Designing a minibinder against hemerythrin

The target is hemerythrin from Eubacteriales: MYYIDTLMREHEYIIKLTDHILAVSKEILHGNVNASAIKTITDVIKNYADGYHHKKEEDLVFKAMLDNLGELAEKLVTSGMLVEHDLARYERMMIELSLENYEKDHTDEARLELIGHLMSYRSLLIRHADKENKVVYPFAMKNLPEEIQKHLDEETKVFEEENKEQRDKYIEIINKF

The starting binder is: MKSFADELRDFVDDFFGDDVDPEERDAAEEFIEQFADSDGDLTPEQREQFNDFLDFVYRVYLRQEARRQ

Modelled complex:
Amino acid sequence: MYYIDTLMREHEYIIKLTDHILAVSKEILHGNVNASAIKTITDVIKNYADGYHHKKEEDLVFKAMLDNLGELAEKLVTSGMLVEHDLARYERMMIELSLENYEKDHTDEARLELIGHLMSYRSLLIRHADKENKVVYPFAMKNLPEEIQKHLDEETKVFEEENKEQRDKYIEIINKF
Amino acid sequence: MKSFADELRDFVDDFFGDDVDPEERDAAEEFIEQFADSDGDLTPEQREQFNDFLDFVYRVYLRQEARRQ
Repeated sequence: MYYIDTLMREHEYIIKLTDHILAVSKEILHGNVNASAIKTITDVIKNYADGYHHKKEEDLVFKAMLDNLGELAEKLVTSGMLVEHDLARYERMMIELSLENYEKDHTDEARLELIGHLMSYRSLLIRHADKENKVVYPFAMKNLPEEIQKHLDEETKVFEEENKEQRDKYIEIINKF
Repeated sequence: MKSFADELRDFVDDFFGDDVDPEERDAAEEFIEQFADSDGDLTPEQREQFNDFLDFVYRVYLRQEARRQ
């Protein structure tokens, strides 16, 4: 189905972003804190991974699961995936805070907190995306009625057209990093 | 109407099929029994237990994928 295929393609860009996070973290380990690159990373997290990709999931496929399926689907969304979306938001905030603290005082603790939250975000998103691809999205495709899934395809196309400029901007940033 | 625990059993049966190890089936049932008295209103502790269950299902899937290679 189109609505799943496009979400899975977005995971590929998110994985590429986590590769950039690893590279920046290695620079920090070697004594180079590139504040501009880190701010670009948190901007991509906020406006692509969260503000585009997670928003699309929450507004469309997860809402359809909550509206049309039973208790298991509700727990997969609310006790599973939405909890992990909130954890990802927390890690982004902690990357931002850790960078601010490092800029005020170049302590070893501040560098460690910055690396820690960057690597925590990366580890969380790699696992999160793979669980969606292998468990949650297949569950949705198996259990949602066909007419609901065809409607999700159309809503996805509308969402993508309405947010095309935002999507294309951040994909370019990920690719050119 | 199926209990929540019975919904979890159906999910495990559909997802794992017949080629799951007996230890994995036993572990799945132990997880599911944590929800035996639930009507779908989970406590904070049970929400964490459900996330652990999802991670368990995912780890079983990864083990099955590795065996197929």

All structures and binding outcomes here come from computational prediction, and none has been measured.

The first candidate makes the changes F15L/N51Q in the starting binder, which cannot be placed reliably enough to say what either old residue touches. Can it out-bind the start? Yes, by a wide predicted margin, and it becomes the incumbent. L15 grazes the target's K134 and V135, while Q51 hydrogen-bonds to the backbone of the target's S79. Glutamine's longer reach may help settle the binder, though either change could be responsible.

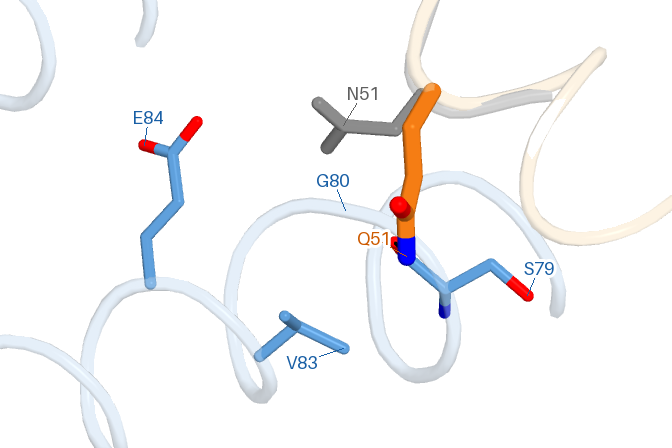
N51Q is shown near the target's S79, V83 and E84, with the old side chain gray, the new one orange and target residues blue. The close-ups each come from a single predicted structure, whose polar contacts are dashed; the text counts only contacts that most of the models share.

The binder's F4 rests against the target's E71, L72 and K75, and its E7 contacts L72 and hydrogen-bonds to that residue's backbone. Should F4W/E7Q go into affinity maturation? No, it is predicted to undermine binding. W4 keeps the same partners and L15 settles against the target's V135, but Q7 only brushes E71 and L72. The lost backbone bond is a plausible cause, although tryptophan's bulk may also matter.

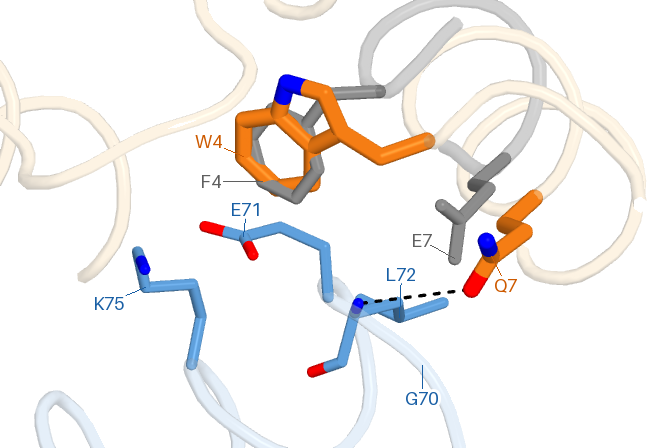
F4W/E7Q is shown beside the target's G70, E71, L72 and K75.

E7Y/L62F replaces that same glutamate along with a leucine lying against the target's K134. Can it be ordered without fear of losing binding? No, predicted binding drops steeply. The model no longer finds a trustworthy placement for the binder, so contacts cannot show which new ring is at fault.

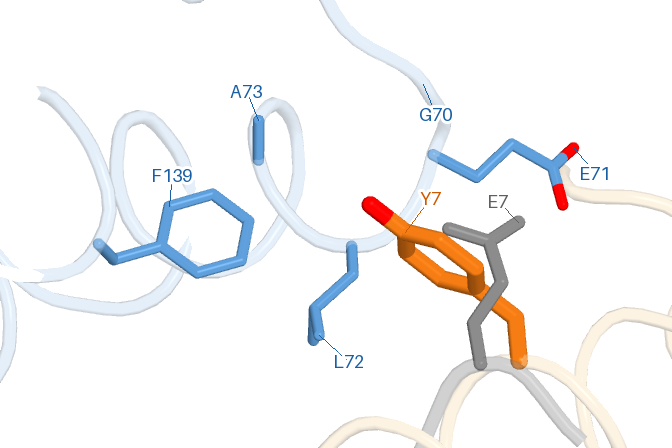
E7Y is shown with the target's G70, E71, L72, A73 and F139.

The binder's loop residue D39 skims the target's E71, and its Y61 leans on the target's K134. Would D39S/Y61V be preferred over the incumbent? Yes, it is predicted to bind far better and takes over. Both new residues touch those partners only lightly, and the gains appear elsewhere. The binder's F11 and Y58 meet the target's L76 and V135 respectively, and its G40 backbone hydrogen-bonds to E71. Removing a negative charge near E71, shedding a bulky ring, or both may let the binder seat more closely.

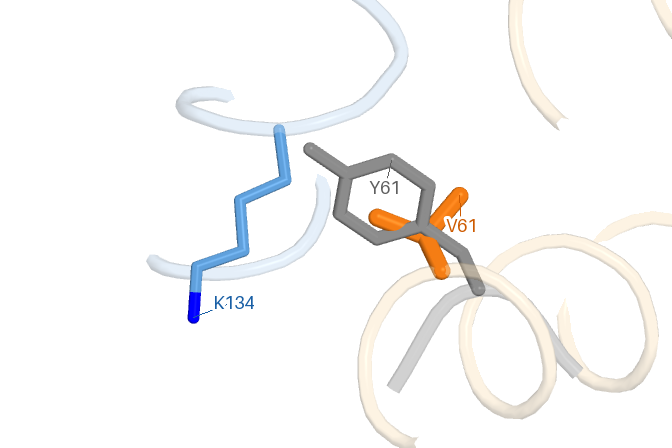
Y61V is shown next to the target's K134.

Can P44R, which replaces a third-helix proline with no lasting target contact, out-bind the incumbent? No, the prediction is about a tie, and the incumbent stays. Arginine finds no steady partner either, so the position probably contributes little to the interface.

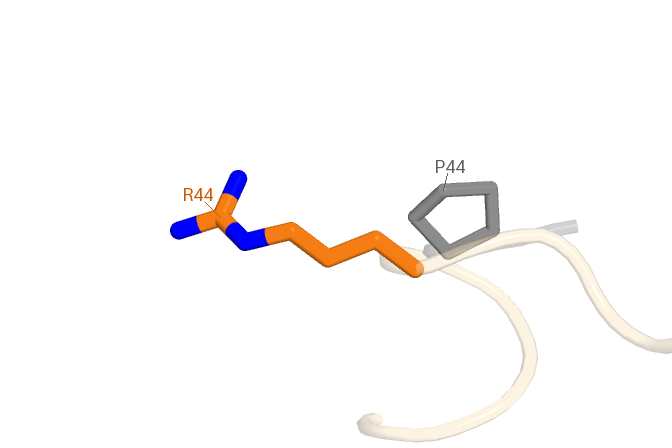
P44R is shown with no target residue close enough to draw.

F4L/D55E changes the ring on the target's E71, L72 and K75, plus an aspartate that forms salt bridges with the target's R127 and K131 near the like-charged E84. Does it belong in affinity maturation? It is optional, since predicted binding hardly moves, and it is not carried forward. L4 keeps E71 and L72 but lets go of K75. E55 retains the same charged neighbours and also lies against K131. Contacts come and go elsewhere, and the gains and losses may simply cancel.

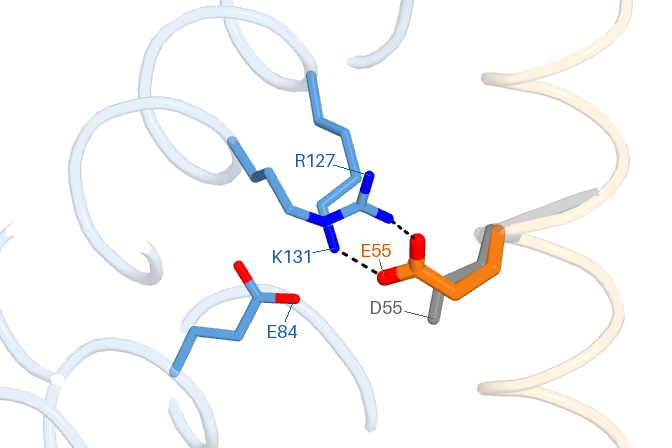
D55E is shown among the target's E84, R127 and K131.

The binder's Q51 bonds to the target's S79 backbone, while its Y58 hydrogen-bonds to the target's D130 and covers D130, K131 and V135. Is Q51W/Y58S safe to order? No, binding is expected to fall. W51 trades the S79 bond for contact and a hydrogen bond with the target's E84, and S58 reaches only K131. The binder's R47 also leaves S79. Serine is probably too short to do tyrosine's work, though the loss at position 51 could matter too.

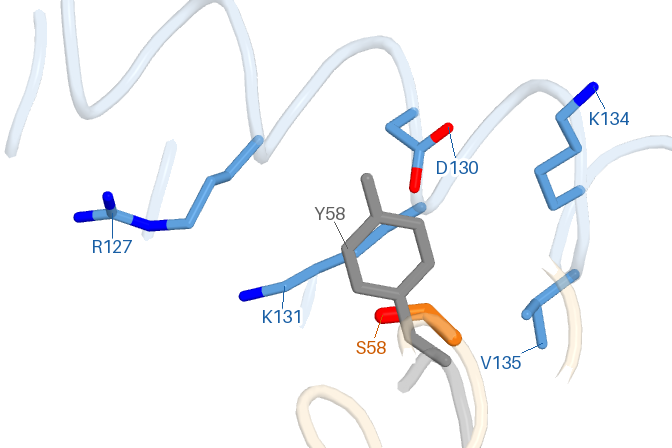
Y58S is shown facing the target's R127, D130, K131, K134 and V135.

E7Y/Q51M replaces the binder residues that hydrogen-bond to the target's backbone at L72 and S79. Would it be preferred for engaging the target? No, the incumbent binds better in the model. Y7 merely grazes L72, and M51 brushes the target's S79 and V83. Both bonds disappear, as does the one from the binder's G40 to E71. These sites seem to need well-placed polar groups more than extra hydrophobic surface.

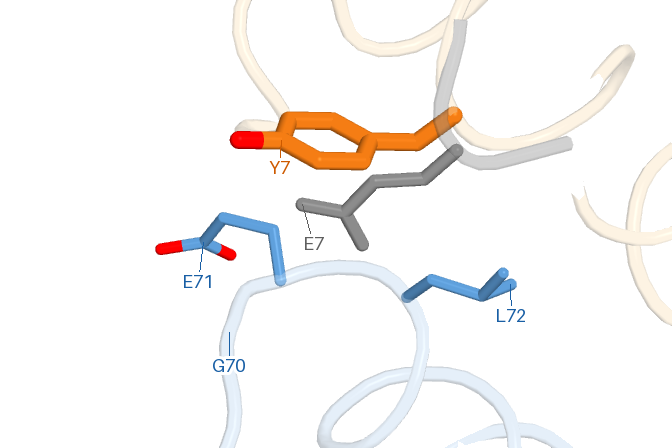
E7Y is shown beside the target's G70, E71 and L72.

Can L42F, at a loop leucine resting on the target's K75, out-bind the incumbent? Yes, it is predicted to, and it becomes the new incumbent. F42 keeps K75 and extends to the target's S79, while the binder's V57 gains contact with V135. As the only change, it earns the credit. The broader ring probably covers the lysine's hydrocarbon stem and its surroundings well enough to outweigh the lost F11 contact with L76 and G40 bond to E71.

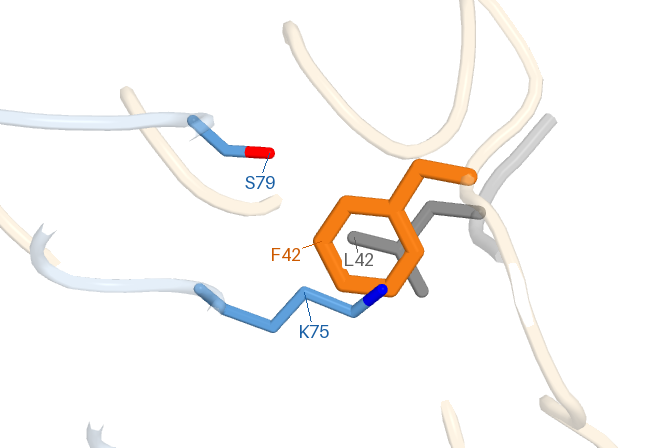
L42F is shown against the target's K75 and S79.

The binder's F4 still lies on the target's E71, L72 and K75, and its D14 lies on the target's K142. Should F4Y/D14P advance to affinity maturation? No, it seems to weaken modelled binding. Y4 loses K75, P14 keeps only a glancing contact with K142, and the binder's L15 and V57 both leave the target's V135. Proline lacks the backbone NH that a helix uses and may distort the first helix, though tyrosine could contribute to the loss.

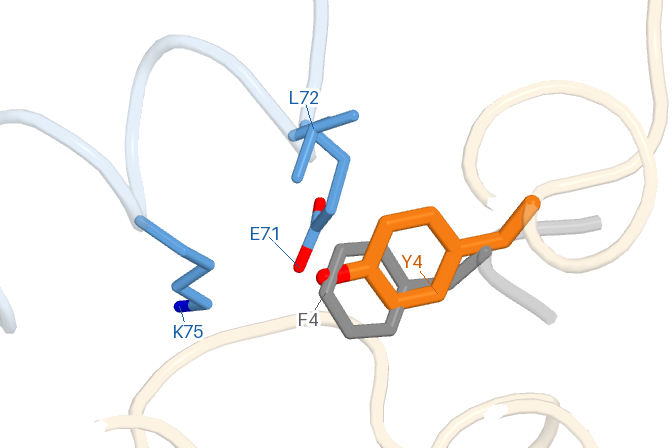
F4Y is shown near the target's E71, L72 and K75.

The binder's L54 sits against the target's L76, and its V57 against the target's V135. Can L54A/V57L be ordered without risking binding? No, the predicted loss is large. The binder's position becomes too uncertain to read new contacts. Shrinking one hydrophobic side chain while enlarging its neighbour may spoil a close fit, but their effects cannot be separated.

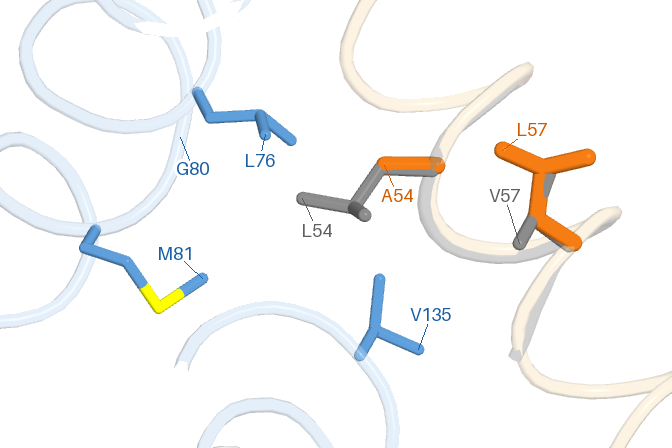
L54A/V57L is shown with the target's L76, G80, M81 and V135.

F4L/L8M replaces the ring on the target's E71, L72 and K75 and a leucine that also contacts L72. Would this candidate be preferred over the incumbent? Yes, it is computed to bind better and is carried forward. L4 keeps all of phenylalanine's partners, while M8 only skims L72. The binder's E7 now meets the target's G70 and no longer sits close to the like-charged E71, which may ease repulsion. F4L earlier tied alongside D55E, so the gain cannot be assigned to leucine alone.

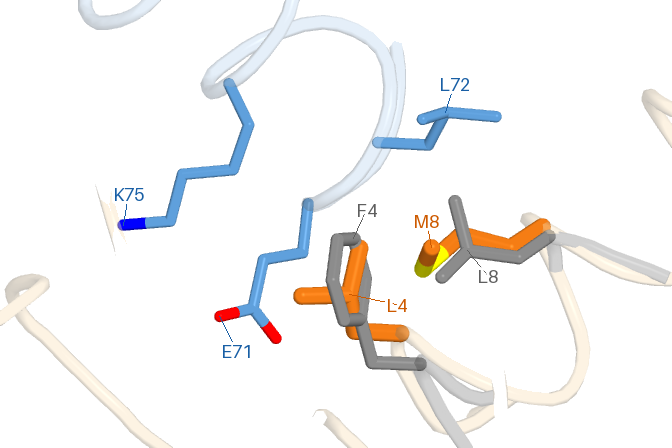
F4L/L8M is shown beside the target's E71, L72 and K75.

The binder's L4 now covers the target's E71, L72 and K75, and its Y58 spans the target's D130, K131 and V135, with a hydrogen bond to D130. Can L4S/Y58W out-bind the incumbent? No, it falls short in the prediction. S4 offers just a hydrogen bond to E71. W58 preserves tyrosine's contacts and adds the target's R127, but the binder's L54 comes off L76. Lost hydrophobic cover at position 4 may be the cost, or the larger ring may shift the third helix.

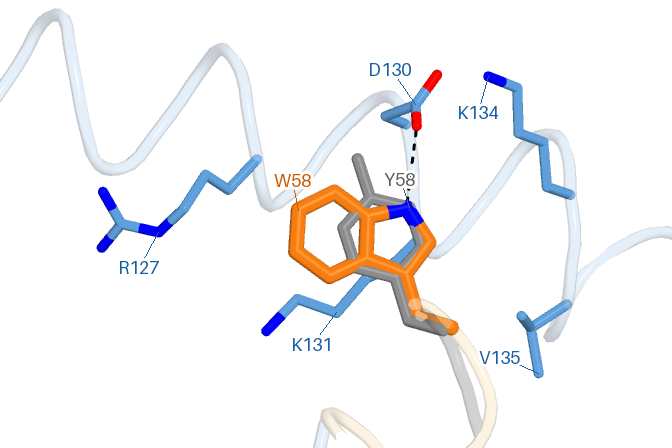
Y58W is shown among the target's R127, D130, K131, K134 and V135.

Should L62P, at a leucine now only brushing the target's D130 and K134, go into affinity maturation? No, predicted binding weakens. P62 makes no lasting target contact, and the binder's V57 and Y58 both lose the target's V135. Proline probably disturbs the third helix, which would explain how a peripheral residue affects its better-placed neighbours.

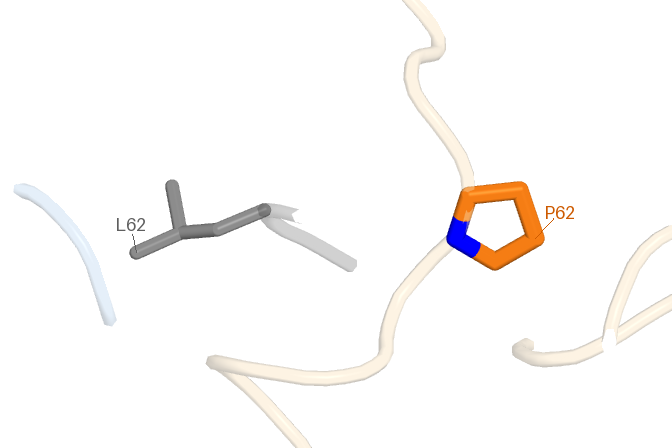
L62P is shown with the old binder laid onto the new pose and no target residue close enough to draw.

Can V61D, replacing a valine that rests on the target's K134, be ordered without worry? No, binding is expected to drop. Despite the opposite charges, D61 only grazes K134 and forms no salt bridge. The binder's L62 gains contact with that lysine, but V57 loses the target's V135. A small nonpolar group seems to suit the lysine's stem better than a short acid does.

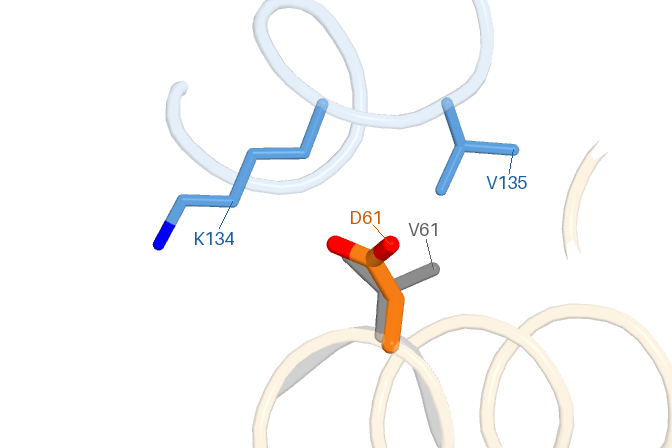
V61D is shown near the target's K134 and V135.

The best design overall carries F4L/L8M/F15L/D39S/L42F/N51Q/Y61V. It has a confidently modelled interface and is predicted to bind far better than the start.

Its sequence is: MKSLADEMRDFVDDLFGDDVDPEERDAAEEFIEQFADSSGDFTPEQREQFQDFLDFVYRVVLRQEARRQ

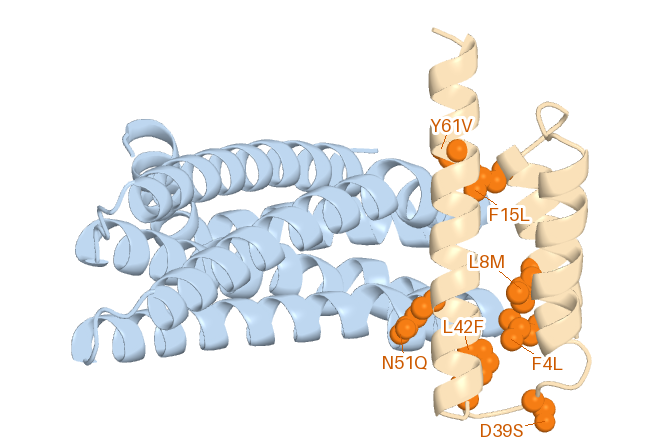
The whole final complex is shown with the target pale blue, the binder pale orange and the side chains that differ from the start as orange spheres.

What does this target want from a binder? The predictions favor hydrophobic cover over two neighbouring patches. The binder's L4, F11, F42, F50 and L54 cover the target's stretch from E71 to S79, with an aromatic ring preferred to leucine at 42. The binder's F11, L15, V57, Y58 and V61 gather around the target's K134, V135 and F139, with valine preferred to aspartate at 61.

Among polar residues, the predictions favor keeping the binder's E7 and Q51, which bond to the target's backbone at E71, L72 and S79, and Y58, which bonds to D130. Acids at binder positions 55 and 65 pair with the target's K131 and K134.

The changes to avoid are prolines within the contacting stretches of helix, replacements that give up those backbone bonds, and very small side chains at 4, 54 or 58. Most of these were tried only in pairs, so the evidence is firmest for choosing F42 and for avoiding D61 and P62.